Biochemist: How does a binder grip a site where backbone groups need hydrogen-bond partners and greasy side chains lie close to charged ones? Our target is a lysis protein from Enterobacterales, or possibly one domain of it.

Target sequence: MIGLLLLSTAGASMVFDRFVMKRSKITGLRVGEHKVEKGYLRIPFFFDTKFNRLKGATIEYTLRDAQFPTTVITGGRRTLEHSRAGSNCEYLDVATSKISTNGAWIVHVKIVHGDSFYNPLYRIFPWT

Starting minibinder, 86 residues: GEFWAFLEADGETERVRVWIFRADDGTLSLLILIVEEPEPDHGDEVVMDVVVVRIEDGEASEEEMMRELMDRGRRVFARVVRERRQ

A model of the two together, with the target as the first chain:
């Protein structure tokens, strides 16, 4: 039986894909302390990029109640095309009229990196 | 003050990080970040879910509030993971 070999191969493949083969332009994702400001719950999140300006990069988010996750309460979309190489901070803002101080919520966030590696012009004219 | 805990877990398809914060008004918040791994040949997007569980300060002790926060968070997390696997 080579079950251990198969599991080891799968594990190595996942690690290799995650840290070596993966072409993530956005790393170090973490969430800072949330706070409530003038009608909004603001959740700061931080990320690192290896590239100046991620042309076409966007953030899309949707807010859902955890008890009724098929119902979208609110959402939004904005651009990140002026991000800087290194550390970045962005904000997820959710109207407090859509949440309470006692409950559970799911914010689904989709971050599109933009086209930076497949565009040969990126190396000559970095998108700003 | 502020309080937080950091849990790091790497699963088969997700990377999970957990934080706990206390706001100045005494509200405890649990944030669970679940980062979905993109397809290897199309690594141009990252999808993440942020679970926010909030418990307003009341007459319960801090230990009771923390236990309830973690229990609610665990239940929501299990649901999110279950839905992602569909």
């Amino acid at each position: 039986m080579i079950g251990l070999l198969l599991l080891s191969t799968a594990g190595a493949s996942m690690v290799f894909d995650r840290f070596v083969m993966k072409r993530s332009k956005i790393t170090g994702l973490r969430v800072g302390e949330h706070k409530v400001e003038k009608g909004y719950l603001r959740i700061p999140f931080f990320f690192d990029t290896k590239f100046n300006r991620l042309k076409g990069a966007t953030i899309e988010y949707t807010l859902r109640d955890a008890q009724f996750p098929t119902t979208v309460i609110t959402g939004g979309r904005r651009t990140l095309e002026h991000s800087r190489a290194g550390s970045n901070c962005e904000y997820l803002d959710v109207a407090t009229s859509k949440i309470s101080t006692n409950g559970a919520w799911i914010v689904h966030v989709k971050i599109v990196h933009g086209d930076s590696f497949y565009n040969p012009l990126y190396r000559i004219f970095p998108w700003t | 003050g502020e309080f937080w805990a950091f849990l790091e877990a790497d699963g088969e398809t997700e990377r999970v990080r957990v934080w706990i914060f206390r706001a100045d008004d005494g509200t405890l918040s649990l944030l669970i970040l679940i980062v979905e791994e993109p397809e290897p040949d199309h690594g141009d997007e990252v999808v993440m879910d942020v679970v926010v569980v909030r418990i307003e300060d009341g007459e319960a002790s801090e230990e009771e509030m923390m236990r309830e926060l973690m229990d609610r968070g665990r239940r929501v997390f299990a649901r999110v993971v279950r839905e992602r696997r569909q």

Structural biologist: All the structures and binding outcomes here are computed, and none is measured. The binder's fourth strand pairs with the target's backbone from G103 to H113. Its second and third strands cover the target's L29 to H34 loop, and its helix meets the target's A66 and I106.

Biochemist: With that design as the reference, what does F21W/L30M/I55H do to the binder?

Structural biologist: F21, on strand 2, rests against target G32, E33 and H34. L30, on strand 3, has no lasting contact, and I55, on strand 4, grazes target T101 and N102. The combination is expected to hurt. W21 hydrogen-bonds to target H34 but leaves G32, and the binder's R72 loses its bond to target N102. No single edit can be blamed.

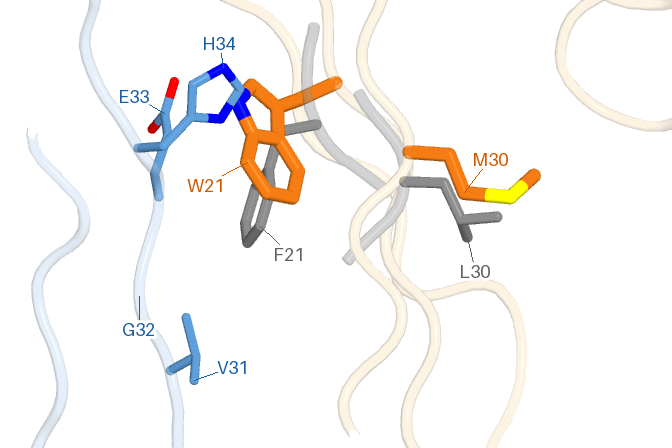
F21W and L30M with target V31 to H34, showing old side chains in gray, new ones in orange and target residues in blue. Throughout, dashed lines are the polar contacts of just the one model drawn; some don't hold up in repeat predictions, and the text doesn't count them.

Biochemist: What about M48V, on strand 4?

Structural biologist: M48 nestles among target L29, F45 and V109, and pairs with the backbone of V109. Valine brings a large predicted loss, and the binder can no longer be placed reliably. A short, branched side chain probably cannot reach across this hydrophobic patch.

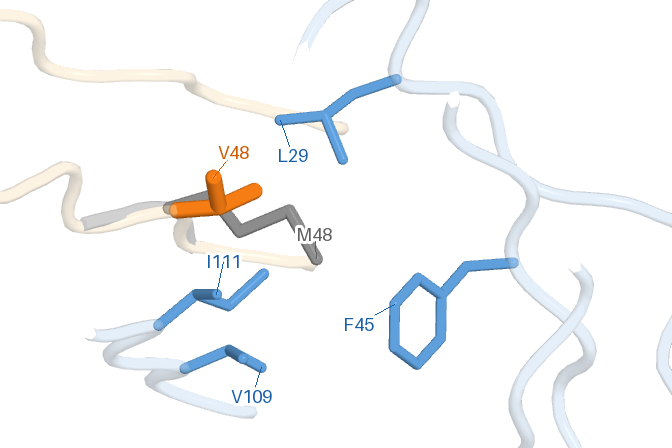
M48V laid onto the earlier design's pose, with target L29, F45, V109 and I111.

Biochemist: And E45I, on the same strand?

Structural biologist: E45 forms a salt bridge with target K110 and leans on V112. Isoleucine is predicted to weaken binding greatly. There is no dependable structure to inspect, but removing the negative charge beside that lysine is a plausible cause.

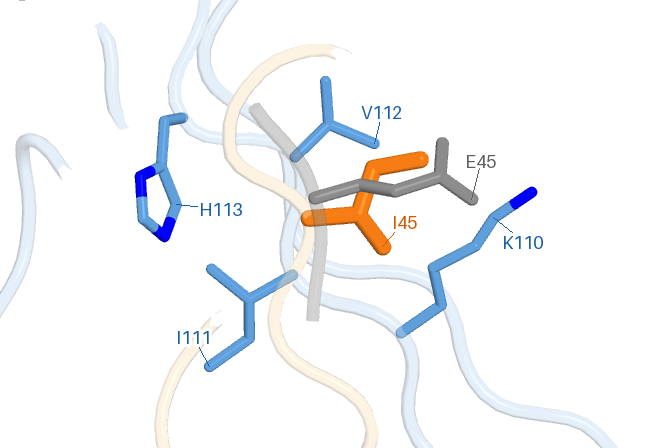
E45I beside target K110, I111, V112 and H113.

Biochemist: How does G43H/M48Y/R72I fare?

Structural biologist: Loop residue G43 skims target R23, S24 and H113, M48 fills its hydrophobic patch, and R72, on the helix, hydrogen-bonds to target N102. The set is computed to be highly unfavorable. The binder's position becomes uncertain, and the effects of the edits cannot be separated.

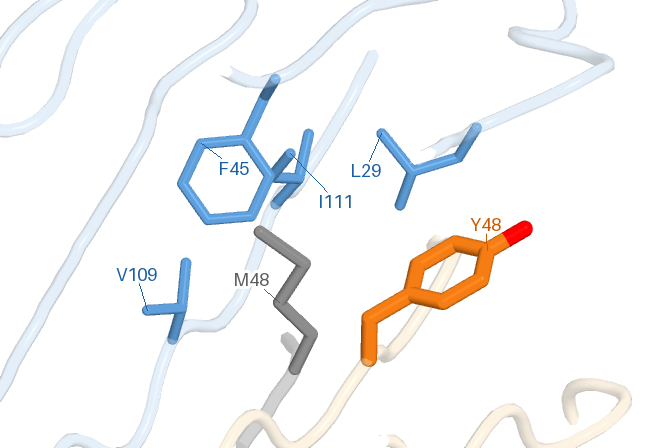
M48Y with target L29, F45, V109 and I111.

Biochemist: What happens with V52L?

Structural biologist: V52, on strand 4, holds target W105 through a backbone hydrogen bond. Leucine is a predicted gain, and this variant becomes the reference. L52 keeps that bond and adds packing against target L41 and W105. Its extra reach probably buries more nonpolar surface, outweighing losses such as the bond from binder S29 to target H34.

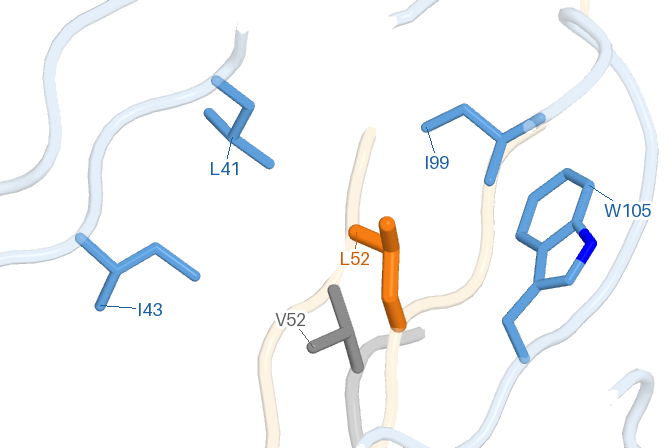
V52L among target L41, I43, I99 and W105.

Biochemist: What does F21W do alone on that background?

Structural biologist: Here F21 lies against target H34. Predicted binding is essentially unchanged, so the reference stays. W21 keeps the contact and adds a hydrogen bond to that histidine, which may merely replace a bond to water.

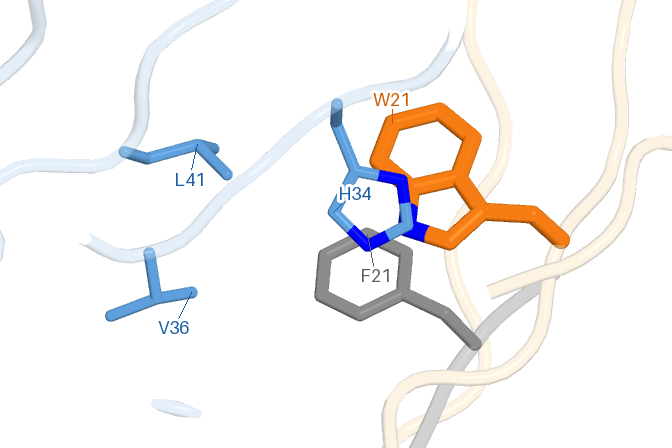
F21W near target H34, V36 and L41.

Biochemist: And I55T?

Structural biologist: In this reference, I55 makes a backbone hydrogen bond with target T101. Threonine is predicted to destabilize the complex. T55 loses the bond and only brushes target T101 and N102. Isoleucine may help hold this end of the strand in position for pairing.

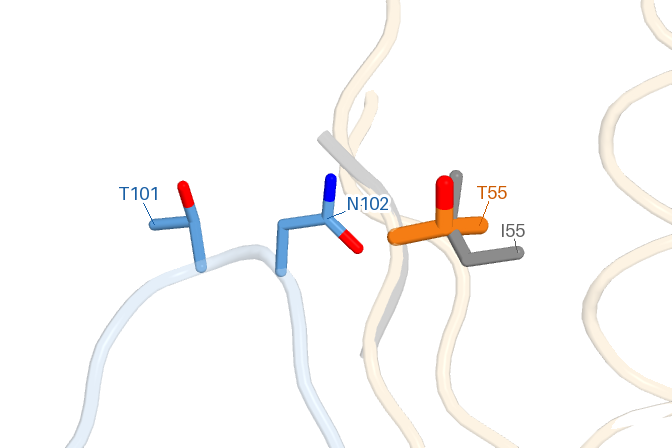
I55T by target T101 and N102, with the old binder laid onto the new pose.

Biochemist: What comes of V50W?

Structural biologist: V50, midway along strand 4, pairs with the backbone of target V107. Tryptophan is expected to hurt badly, and no trustworthy arrangement of the complex emerges. The indole is probably too bulky for the space beside the paired strands.

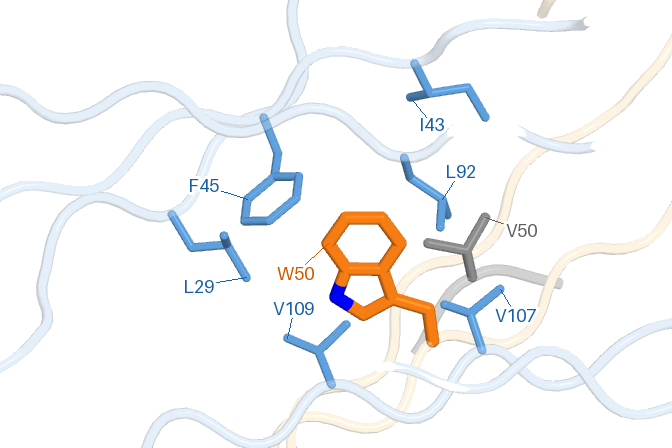
V50W with target L29, I43, F45, L92, V107 and V109.

Biochemist: And V50I at that position?

Structural biologist: It replaces the same valine, paired with target V107, and gives a predicted loss, though a smaller one. I50 presses on target V107, but its backbone bond moves to W105. The binder shifts, and its V35 and M48 both leave target L29. Even one added carbon seems enough to disturb the fit.

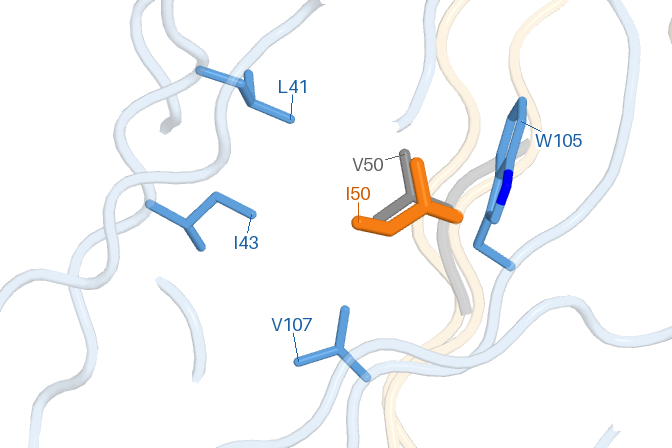
V50I with target L41, I43, W105 and V107, the old binder laid onto the new pose.

Biochemist: What about L31A, on strand 3?

Structural biologist: L31 sits against target H34. Alanine is predicted to strengthen binding, so it joins V52L in the reference. The binder resettles with A31 against target V31. Its W19 gains target R30, and its F21 trades target H34 for G32 and E33. The smaller side chain may let that loop lie more snugly on the sheet.

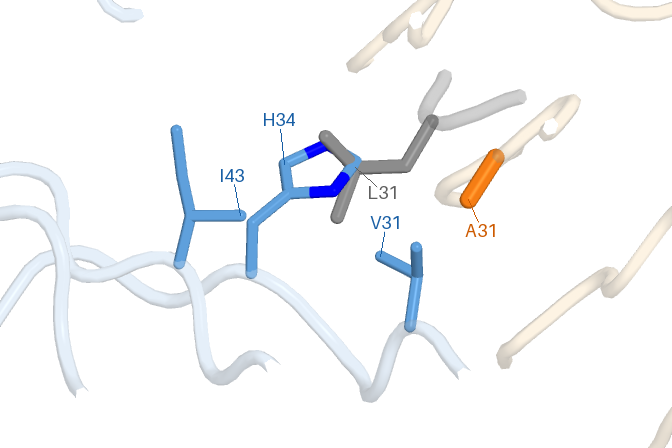
L31A beside target V31, H34 and I43.

Biochemist: How does the round with W19F/E45D/M48Y go?

Structural biologist: W19, on strand 2, covers target R30 and V31, E45 touches target K110, and M48 occupies its usual patch. The predicted loss is large. F19 moves to target G32 and E33, and the binder's D44 loses its backbone bond with target H113. Yet D45 forms a salt bridge with target K110, and Y48 keeps methionine's partners. Burying tyrosine's hydroxyl could be costly, but M48Y never appears alone.

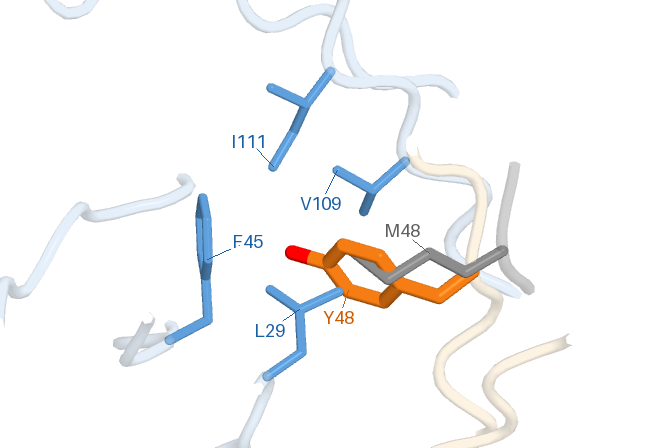
M48Y against target L29, F45, V109 and I111.

Biochemist: What does F21W do with A31 in place?

Structural biologist: F21 now rests on target G32 and E33. In this setting tryptophan is computed to be unfavorable. W21 finds no consistent partner, and binder A31 loses target V31, so the larger ring may unsettle the packing along this loop.

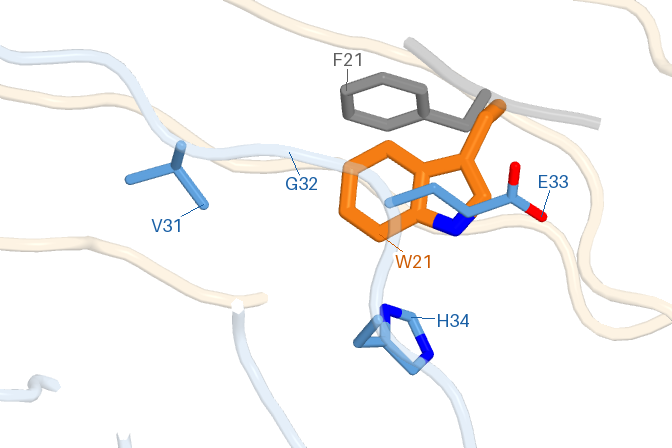
F21W alongside target V31, G32, E33 and H34.

Biochemist: And F21T?

Structural biologist: Exchanging that same ring on target G32 and E33 for threonine is expected to hurt. T21 touches target E33 and hydrogen-bonds to H34, but the binder's W19, A31 and L33 lose target R30, V31 and L29, respectively. The new contacts apparently do not repay the lost packing.

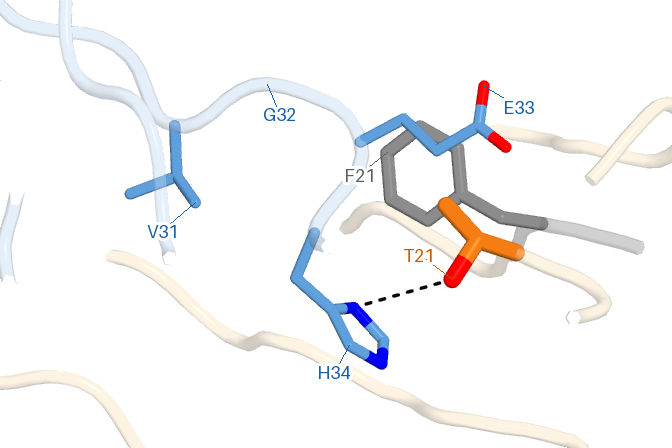
F21T with the target loop from V31 to H34.

Biochemist: What about F21W/D41G/G43E?

Structural biologist: F21 again starts on target G32 and E33. In the loop before strand 4, D41 has no stable contact and G43 just reaches target K22. Together the edits are predicted to stabilize the complex, and all enter the reference. W21 spans target V31 to E33, while E43 lies against target R23 and pairs with the backbone of S24. G41 has no steady partner. Glutamate plausibly suits this basic stretch, and F21W alone was a predicted loss, so the loop edits may matter, though neither is isolated.

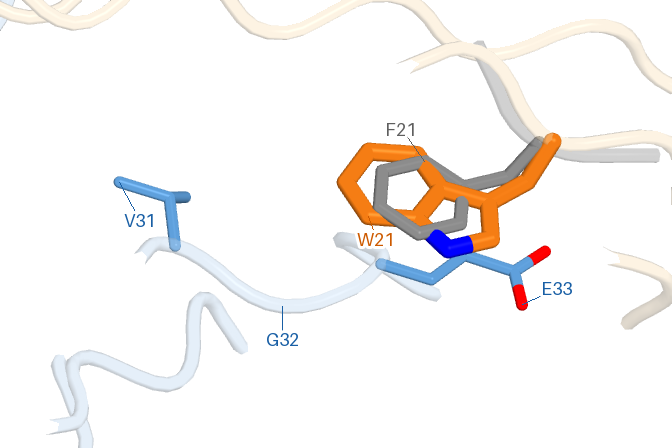
F21W over target V31, G32 and E33.

Biochemist: How does M48F compare?

Structural biologist: M48 still contacts target L29, F45 and V109. Phenylalanine is computed to be about neutral, so methionine stays. F48 keeps those partners and the backbone bond, and also reaches target I111. The patch seems to accept either large nonpolar side chain.

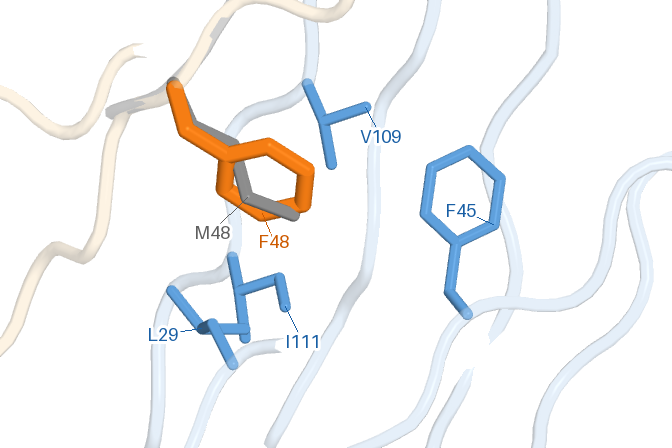
M48F among target L29, F45, V109 and I111.

Biochemist: And E56L, in the loop after strand 4?

Structural biologist: E56 hydrogen-bonds to target T101 and lies against both T101 and N102. Leucine makes little predicted difference and is not carried forward. L56 gives up those contacts but bonds through its backbone to target N102, which suggests the glutamate side chain is dispensable.

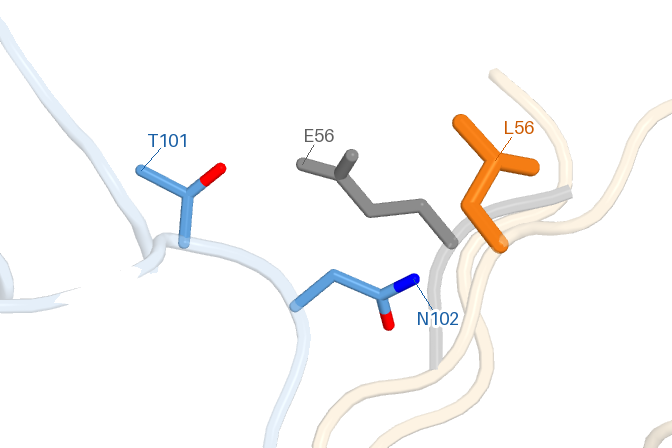
E56L next to target T101 and N102.

Biochemist: What does S29Y/E43D/E56S do?

Structural biologist: S29, on strand 3, touches target H34, E43 engages target R23 and S24, and E56 meets target T101 and N102. The set is predicted to weaken binding sharply. Y29 reaches target V36 and L41, S56 bonds through its backbone to target T101 and N102, and D43 keeps only glancing contacts. Aspartate may be too short, or tyrosine may pry binder A31 off target V31, a contact that disappears. This round cannot distinguish the causes.

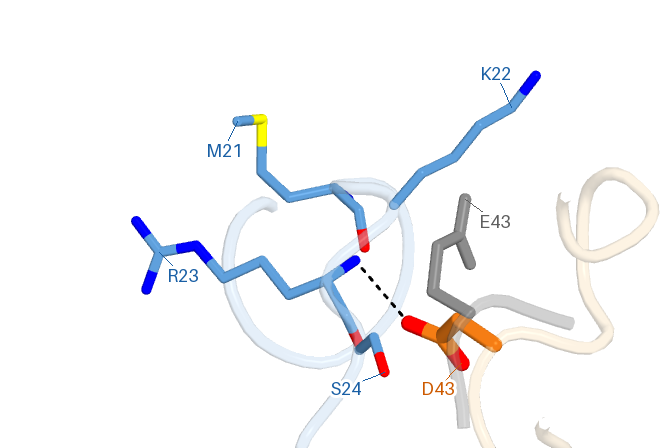
E43D near target M21, K22, R23 and S24.

Biochemist: Which design ranks highest overall?

Structural biologist: The one carrying F21W/L31A/D41G/G43E/V52L, a large predicted gain over the start, with a confidently modelled interface.

Its sequence: GEFWAFLEADGETERVRVWIWRADDGTLSLAILIVEEPEPGHEDEVVMDVVLVRIEDGEASEEEMMRELMDRGRRVFARVVRERRQ

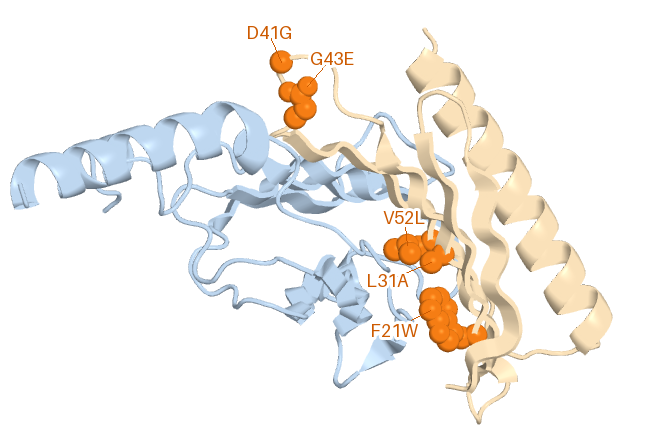
The whole final complex, with the target pale blue, the binder pale orange and side chains that differ from the start as orange spheres.

Biochemist: So what does this target want from a binder?

Structural biologist: The predictions favor a strand that pairs with the target's backbone from G103 to H113 and carries side chains sized to each spot. On the binder, that means methionine or phenylalanine at 48 for the target's L29, F45 and V109, a compact valine at 50, and leucine at 52 against target W105. They also favor glutamate at 45 beside target K110, and isoleucine over threonine at 55, while 56 tolerates leucine.

Facing the target loop around V31, they favor a small alanine at binder position 31, with W19 nearby and an aromatic ring at 21. Tryptophan at 21 comes out ahead only alongside the binder's G41 and E43, the latter reaching target R23 and S24.

They argue against valine at 48, extra bulk at 50, isoleucine at 45 and threonine at 21. An edit that adds a contact of its own can still be expected to hurt when its neighbors lose theirs.